# Antibody substitutions at a helical site on Mediator subunit 22

The target was vertebrate Mediator of RNA polymerase II transcription subunit 22: MSQQRILPQSKETLLQSYNKRLKDDIKSIMDNFTEIIKTAKIEEEHQVSRSTQGEQDNYEMHVRSANIVRAGESLMKLVSDLKQFLILNDFPSVNESINQRNQQLRTLREECDKKLIALRDDIAIDLYELEEEYYSSRYK

The starting binder was an antibody Fv: VH: QVQLLQSGAELVRPGSSVKISCKASGYTFTSSDIHWVKQRPGQGLEWIGQIDPDDGETHYNGNFRDKATLTADKSSSTAYMHLSSLTSEDSAVYFCARKMLGFYAFDYWGQGTLVTVSA VL: DIQMTQSPASLSVSVGETVTITCRASENILSYLIWYQQKQGKSPQLLVYAADTLEDGVPSRFSGSGSGTQYSLKINSLQSEDFGSYYCQHDLLLPYTFGAGTKLEIK

Predicted complex (target, then binder):
Amino acid sequence: MSQQRILPQSKETLLQSYNKRLKDDIKSIMDNFTEIIKTAKIEEEHQVSRSTQGEQDNYEMHVRSANIVRAGESLMKLVSDLKQFLILNDFPSVNESINQRNQQLRTLREECDKKLIALRDDIAIDLYELEEEYYSSRYK
Amino acid sequence: QVQLLQSGAELVRPGSSVKISCKASGYTFTSSDIHWVKQRPGQGLEWIGQIDPDDGETHYNGNFRDKATLTADKSSSTAYMHLSSLTSEDSAVYFCARKMLGFYAFDYWGQGTLVTVSA
Amino acid sequence: DIQMTQSPASLSVSVGETVTITCRASENILSYLIWYQQKQGKSPQLLVYAADTLEDGVPSRFSGSGSGTQYSLKINSLQSEDFGSYYCQHDLLLPYTFGAGTKLEIK
Repeated sequence: MSQQRILPQSKETLLQSYNKRLKDDIKSIMDNFTEIIKTAKIEEEHQVSRSTQGEQDNYEMHVRSANIVRAGESLMKLVSDLKQFLILNDFPSVNESINQRNQQLRTLREECDKKLIALRDDIAIDLYELEEEYYSSRYK
Repeated sequence: QVQLLQSGAELVRPGSSVKISCKASGYTFTSSDIHWVKQRPGQGLEWIGQIDPDDGETHYNGNFRDKATLTADKSSSTAYMHLSSLTSEDSAVYFCARKMLGFYAFDYWGQGTLVTVSA
Repeated sequence: DIQMTQSPASLSVSVGETVTITCRASENILSYLIWYQQKQGKSPQLLVYAADTLEDGVPSRFSGSGSGTQYSLKINSLQSEDFGSYYCQHDLLLPYTFGAGTKLEIK
């Protein structure tokens, strides 16, 4: 049995580093977006401290938005670095993997489309039958 | 205002241990990793390791795996570094630092904690 | 581990001069390069990340450049507050490592 190729140690460490960056960037986006939503939902009709609280909430939303943009910049750099790495090092193998994944996704899309068309047709039949029942009842 | 406040200077004997604290304020403690950096007098900087205070995950520089232990307490927003089996080579200023969002640059640093190991 | 070689080790210059500090990585770090300033007795402060992006609040007389294994920090029209030590760091993969530093002194 041919042994599955084990990644060199430096490539394994690089993969771990990219995975950590991806996790951190996604977490930052999720955390900051969640806090923006929470701040927006706590909006109240209390007039007494509205202006001071509104200014603090607005400043926080700008800071949270900037953090999301910074995380997005990191993700864009990460994607760019990965594309360059794939072009330089292992394009044929990765291209074959991408083609296989593409085929799997196309099959899933076709199944979803088939189910949506069937549902559309079922609704059309049901509507037609309801119309027939209505007109039959009305003339009888 | 983001702030990392470290515990005070330590004077300890060889073979003992020390625990340095780093209290975070001005941001959500669990949103960023805390890193630790060693600086020996008149020398450069050396990365010790990192901790994600959200789930407690740690990563260490191999030079410090048997020397340093990183922990974090969410309820007090405080990170800790425990240094064991101290020698004169461990005499240094130790910094905690917050990971910048999106990169492993450190945008906020503690004031540093001087550890002196002498007989 | 990626080794960072920083030069010069020290530099004596006058206010108003332009200086360049270089940092060489032992392997391609894909512009994952960071610069810090550390004044005597103080904590390091972030200047540049991603090789060429200035942190907020850093004066525009600082600029970072480079790619691959060669990077530099340039300080135009040096000011009196710019004296201190400068360090590069890579943040590509664990462990993160720093250059040995460049001490910038008043001539």

The prefixes H: and L: mark the binder's heavy and light chains, and target residues have no prefix. Numbering is sequential along each chain. All structures were computed, and every verdict on binding came from a prediction of interface quality rather than a measurement.

The site was helical and highly charged. The heavy chain faced K20, D24, K27, S28, N67, R70 and S74, the light chain met T13, L14 and D81, and both reached R21 and K77. Each variant was built on and compared with the incumbent, the best design up to that point.

## L to W at H:101, L to G at L:30

H:L101, in CDR-H3, rested against S28 and N67, while L:L30, in CDR-L1, made a backbone hydrogen bond with K77. The modelled interface held about level, and the starting design stayed. In a shifted pose, H:W101 lay against D24, K27 and S28. L:G30 kept the K77 bond, plausibly because it needed no binder side chain.

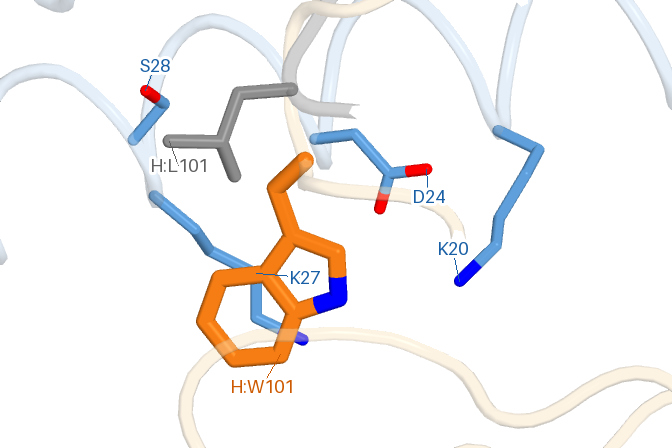
L to W at H:101 near K20, D24, K27 and S28, with the old binder overlaid on the new pose (old side chain gray, new orange, target residues blue). These views use one predicted model apiece and draw its polar contacts as dashes; the text counts only contacts that most of the models share.

## M to L at H:100, L to Y at H:101, S to G at L:31

H:M100 touched R70, H:L101 touched S28 and N67, and L:S31 grazed K77. These substitutions left the modelled interface essentially unchanged and were not kept. H:L100 still met R70, and L:Y49 gained a hydrogen bond to it, but H:Y101 retained only N67. Gains and losses may have cancelled.

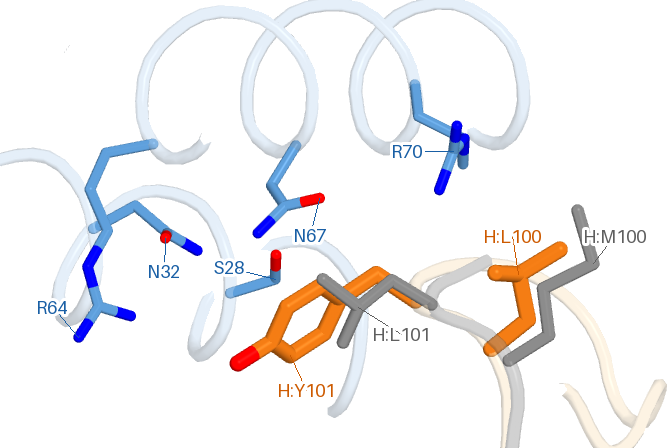
L to Y at H:101 and M to L at H:100, with S28, N32, R64, N67 and R70.

## Y to L at L:32, L to V at L:93

L:Y32 lay against R21, K77 and D81 and hydrogen-bonded to D81, while L:L93 covered T13 and L14. The modelled interface deteriorated, so the incumbent stood. No reliable pose emerged, but leucine lacks tyrosine's ring and hydroxyl, a possible source of the loss.

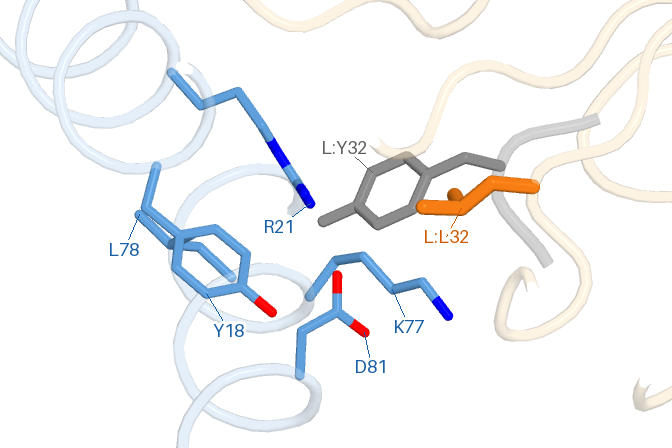
Y to L at L:32, with Y18, R21, K77, L78 and D81.

## M to L at H:100, L to F at H:101, A to E at H:105

H:M100 leaned on R70 and H:L101 on S28 and N67, whereas H:A105 had no lasting contact. The modelled interface improved, making this variant the incumbent.

H:E105 formed a salt bridge with R70, which H:L100 did not steadily touch. H:F101 settled against D24 and K27, with a backbone hydrogen bond to S28. Nearby, H:F103 moved from S74 to N67 and R70. The new charge pair probably helped, as may a ring lying along the carbon chain of K27, but neither was tested alone.

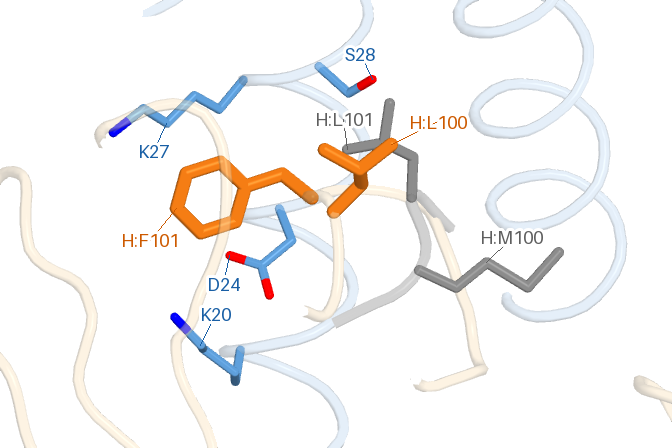
L to F at H:101 and M to L at H:100, with K20, D24, K27 and S28 and the old binder overlaid on the new pose.

## F to I at H:101, Y to Q at L:49

H:F101 contacted D24, K27 and S28, and the framework residue L:Y49 lay against R70 and hydrogen-bonded to it. The variant was dropped because the modelled interface deteriorated. The pose moved: H:I101 met D24 and S28 but missed K27, L:Q49 disengaged, and H:D54 lost its salt bridge to K27. Poorer coverage of K27 and R70 was a likely cause.

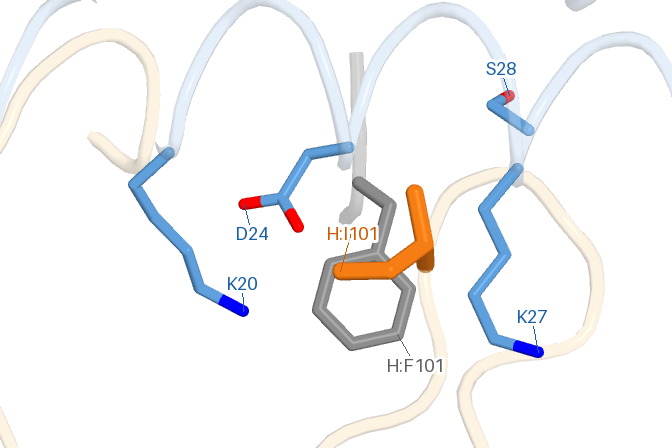
F to I at H:101, with K20, D24, K27 and S28.

## E to T at H:57, D to H at L:91

Both acids formed salt bridges, H:E57 with K23 and L:D91 with R21, the latter alongside a backbone hydrogen bond. Without them the modelled interface deteriorated, and the incumbent remained. Neither replacement held a stable contact. H:K99 paired with D24, apparently too little to offset removing acids from a largely basic surface.

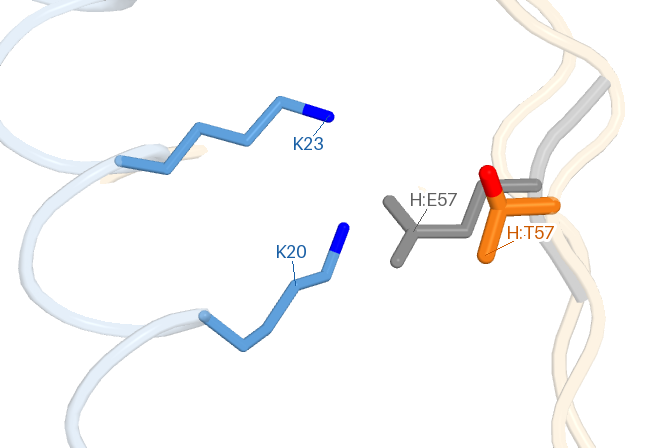
E to T at H:57, with K20 and K23.

## D to N at H:52, F to H at H:103

H:D52 formed salt bridges with K20 and K23, and H:F103 rested on N67 and R70. Here the modelled interface improved, and both substitutions were carried forward.

H:H103 stayed against R70 and hydrogen-bonded to both N67 and R70, while H:N52 had no persistent partner. Elsewhere, H:Y104 reached K77 and L:L30 reached F85. Histidine offers a flat ring with polar nitrogens, which may have suited this polar patch, although its contribution was not isolated. The charge pairs at H:52 were evidently dispensable in this combination.

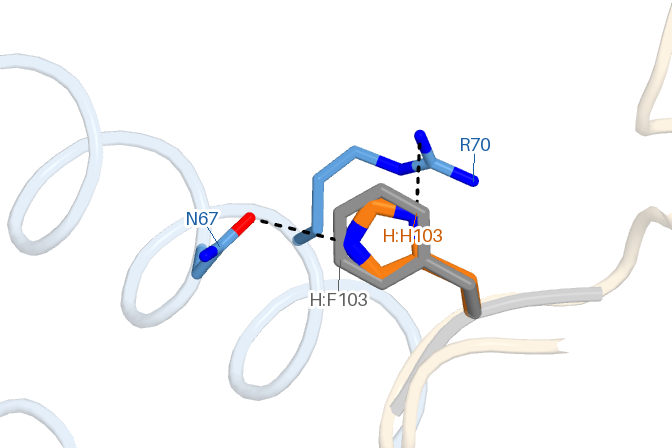
F to H at H:103, with N67 and R70.

## T to S at H:28, F to S at H:101, L to I at L:93

H:T28 brushed R64, H:F101 met D24, K27 and S28, and L:L93 covered T13 and L14. The modelled interface deteriorated, and nothing was kept. L:I93 preserved its contacts, but H:S28 disengaged, H:S101 lost K27, and H:H103 lost its bond to N67. Serine may have been too small to replace the ring.

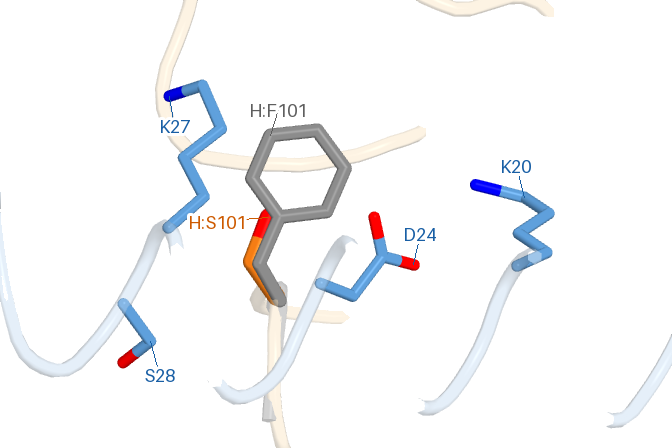
F to S at H:101, with K20, D24, K27 and S28.

## F to Q at H:101, H to V at H:103

H:F101 lay along D24 and K27, while H:H103 bonded to N67 and R70. A large deterioration of the modelled interface left the incumbent in place. The variant could not be positioned with confidence, so contacts offered no explanation, though valine's side chain cannot supply histidine's hydrogen bonds.

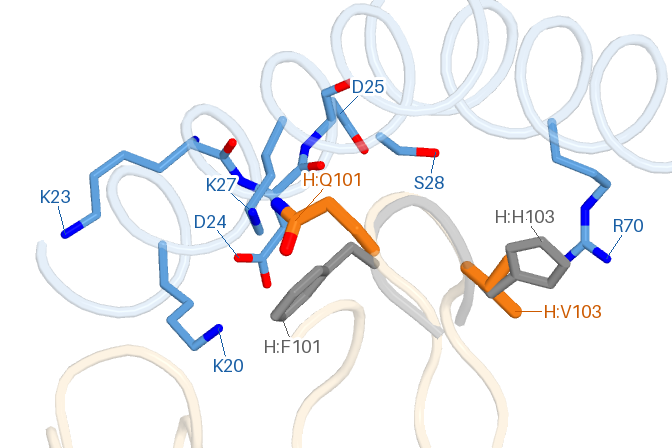
F to Q at H:101 and H to V at H:103, overlaid on the earlier pose near D24, K27, S28 and R70.

## F to T at H:101, Y to Q at H:104, Y to H at L:32

H:F101 touched D24, K27 and S28; H:Y104 touched S74 and K77; and L:Y32 spanned R21, K77 and D81. The modelled interface deteriorated sharply, and the variant was discarded.

H:T101 kept the same neighbours, but H:Q104 traded its packing for a hydrogen bond to R70. L:H32 still bonded to D81 yet packed only against K77, and other light-chain contacts with L14, R21 and F85 disappeared. Hydrogen bonds seemingly could not make up for lost aromatic surface.

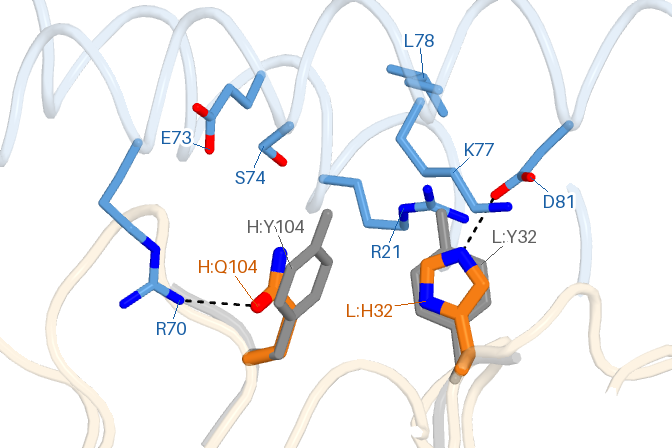
Y to H at L:32 and Y to Q at H:104, near R21, R70, S74, K77 and D81.

## Y to D at L:32, Y to F at L:49

L:Y32 sat among R21, K77 and D81, and L:Y49 leaned on R70. The incumbent survived, as the modelled interface deteriorated. L:F49 maintained its packing. L:D32 gained salt bridges to R21 and K77 but lay close to the negative D81, so repulsion and the missing ring probably outweighed the attraction.

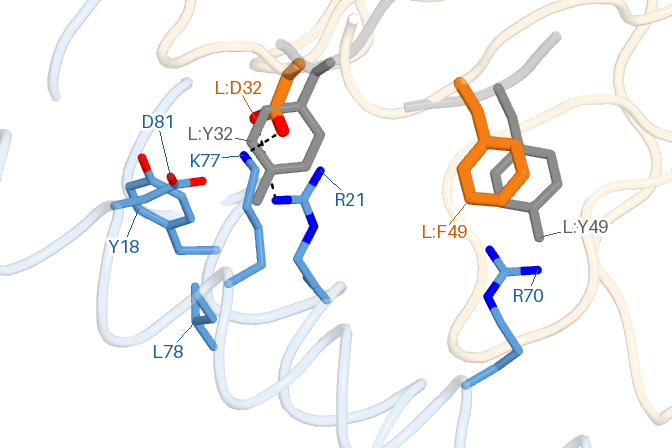
Y to D at L:32 and Y to F at L:49, near R21, R70, K77 and D81.

## D to F at H:33, L to K at L:93

H:D33 paired with K20 despite the like charge of nearby D24, and L:L93 rested on T13 and L14. The modelled interface deteriorated severely, and neither substitution was retained. There was no dependable pose to inspect. Removing a salt bridge or placing a charge beside the nonpolar L14 could each have been costly.

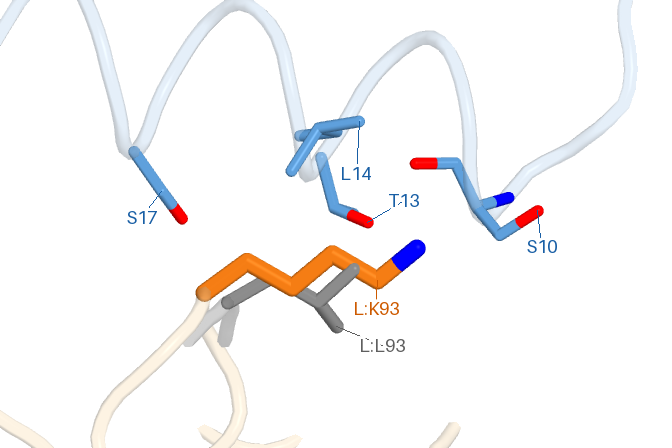
L to K at L:93, overlaid on the earlier pose with S10, T13, L14 and S17.

## P to S at H:53, L to M at L:30

H:P53 had no consistent target contact. L:L30 touched D81 and F85 and made a backbone hydrogen bond with K77. With this pair the modelled interface improved, giving a new incumbent.

L:M30 kept those contacts and added Q84, perhaps through its longer, flexible side chain. L:D91 regained its R21 salt bridge, and L:L92 gained a backbone hydrogen bond with S17. H:S53 remained unengaged, although an indirect effect on its loop could not be excluded.

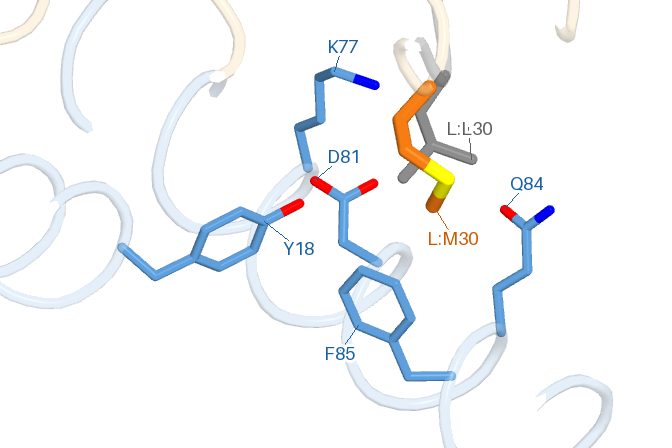
L to M at L:30, with Y18, K77, D81, Q84 and F85.

## H to F at H:103, M to L at L:30, Y to N at L:32

H:H103 bonded to N67 and R70; L:M30 met K77, D81, Q84 and F85; and L:Y32 spanned R21, K77 and D81. The modelled interface deteriorated, and the incumbent was retained. H:F103 packed without hydrogen bonds, L:L30 missed F85, and L:N32 kept only the D81 bond. L:D91 also let go of R21, so the cost may have been spread over several positions.

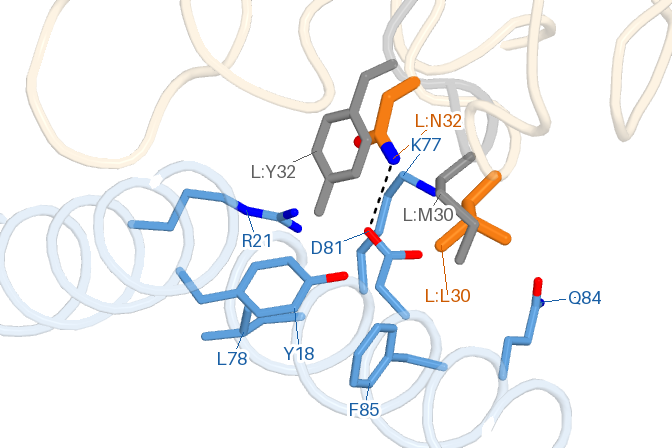
M to L at L:30 and Y to N at L:32, near R21, K77, D81, Q84 and F85.

## The final design

The best design overall was the last incumbent: VH: QVQLLQSGAELVRPGSSVKISCKASGYTFTSSDIHWVKQRPGQGLEWIGQINSDDGETHYNGNFRDKATLTADKSSSTAYMHLSSLTSEDSAVYFCARKLFGHYEFDYWGQGTLVTVSA VL: DIQMTQSPASLSVSVGETVTITCRASENIMSYLIWYQQKQGKSPQLLVYAADTLEDGVPSRFSGSGSGTQYSLKINSLQSEDFGSYYCQHDLLLPYTFGAGTKLEIK

It differed from the start in carrying H:N52, H:S53, H:L100, H:F101, H:H103, H:E105 and L:M30. Its modelled interface had improved greatly over the starting one and was predicted with moderate confidence.

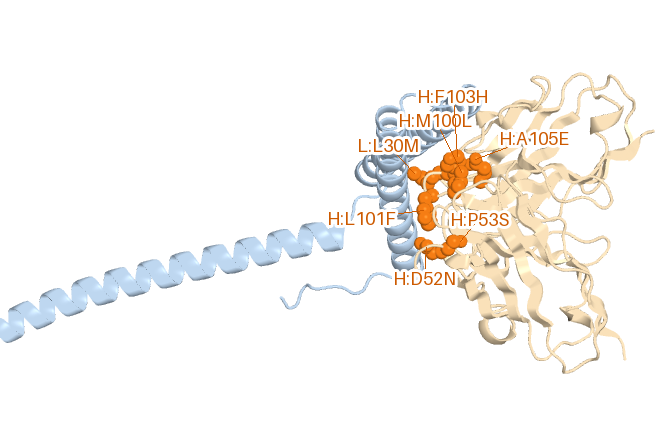
The final complex, with the target pale blue, the binder pale orange and side chains that differ from the start as orange spheres.

## What the predictions favored

Because substitutions always came in groups, preferences at single positions remained inferences. In CDR-H3, the predictions favored an aromatic ring at H:101 against D24 and K27, a hydrogen-bonding ring at H:103 beside N67 and R70, and tyrosine at H:104 over S74 and K77. In the light chain, they favored tyrosine at L:32 among R21, K77 and D81, methionine at L:30 toward Q84 and F85, a ring at L:49 against R70, and leucine at L:93 on T13 and L14.

The favored design also matched basic target residues with acids: H:D33 with K20, H:D54 with K27, H:E105 with R70 and L:D91 with R21. The predictions argued against removing the acids at H:33 and L:91, placing an acid beside D81 or a lysine beside L14, and exchanging the interface's aromatic rings for smaller side chains that covered less of the helices.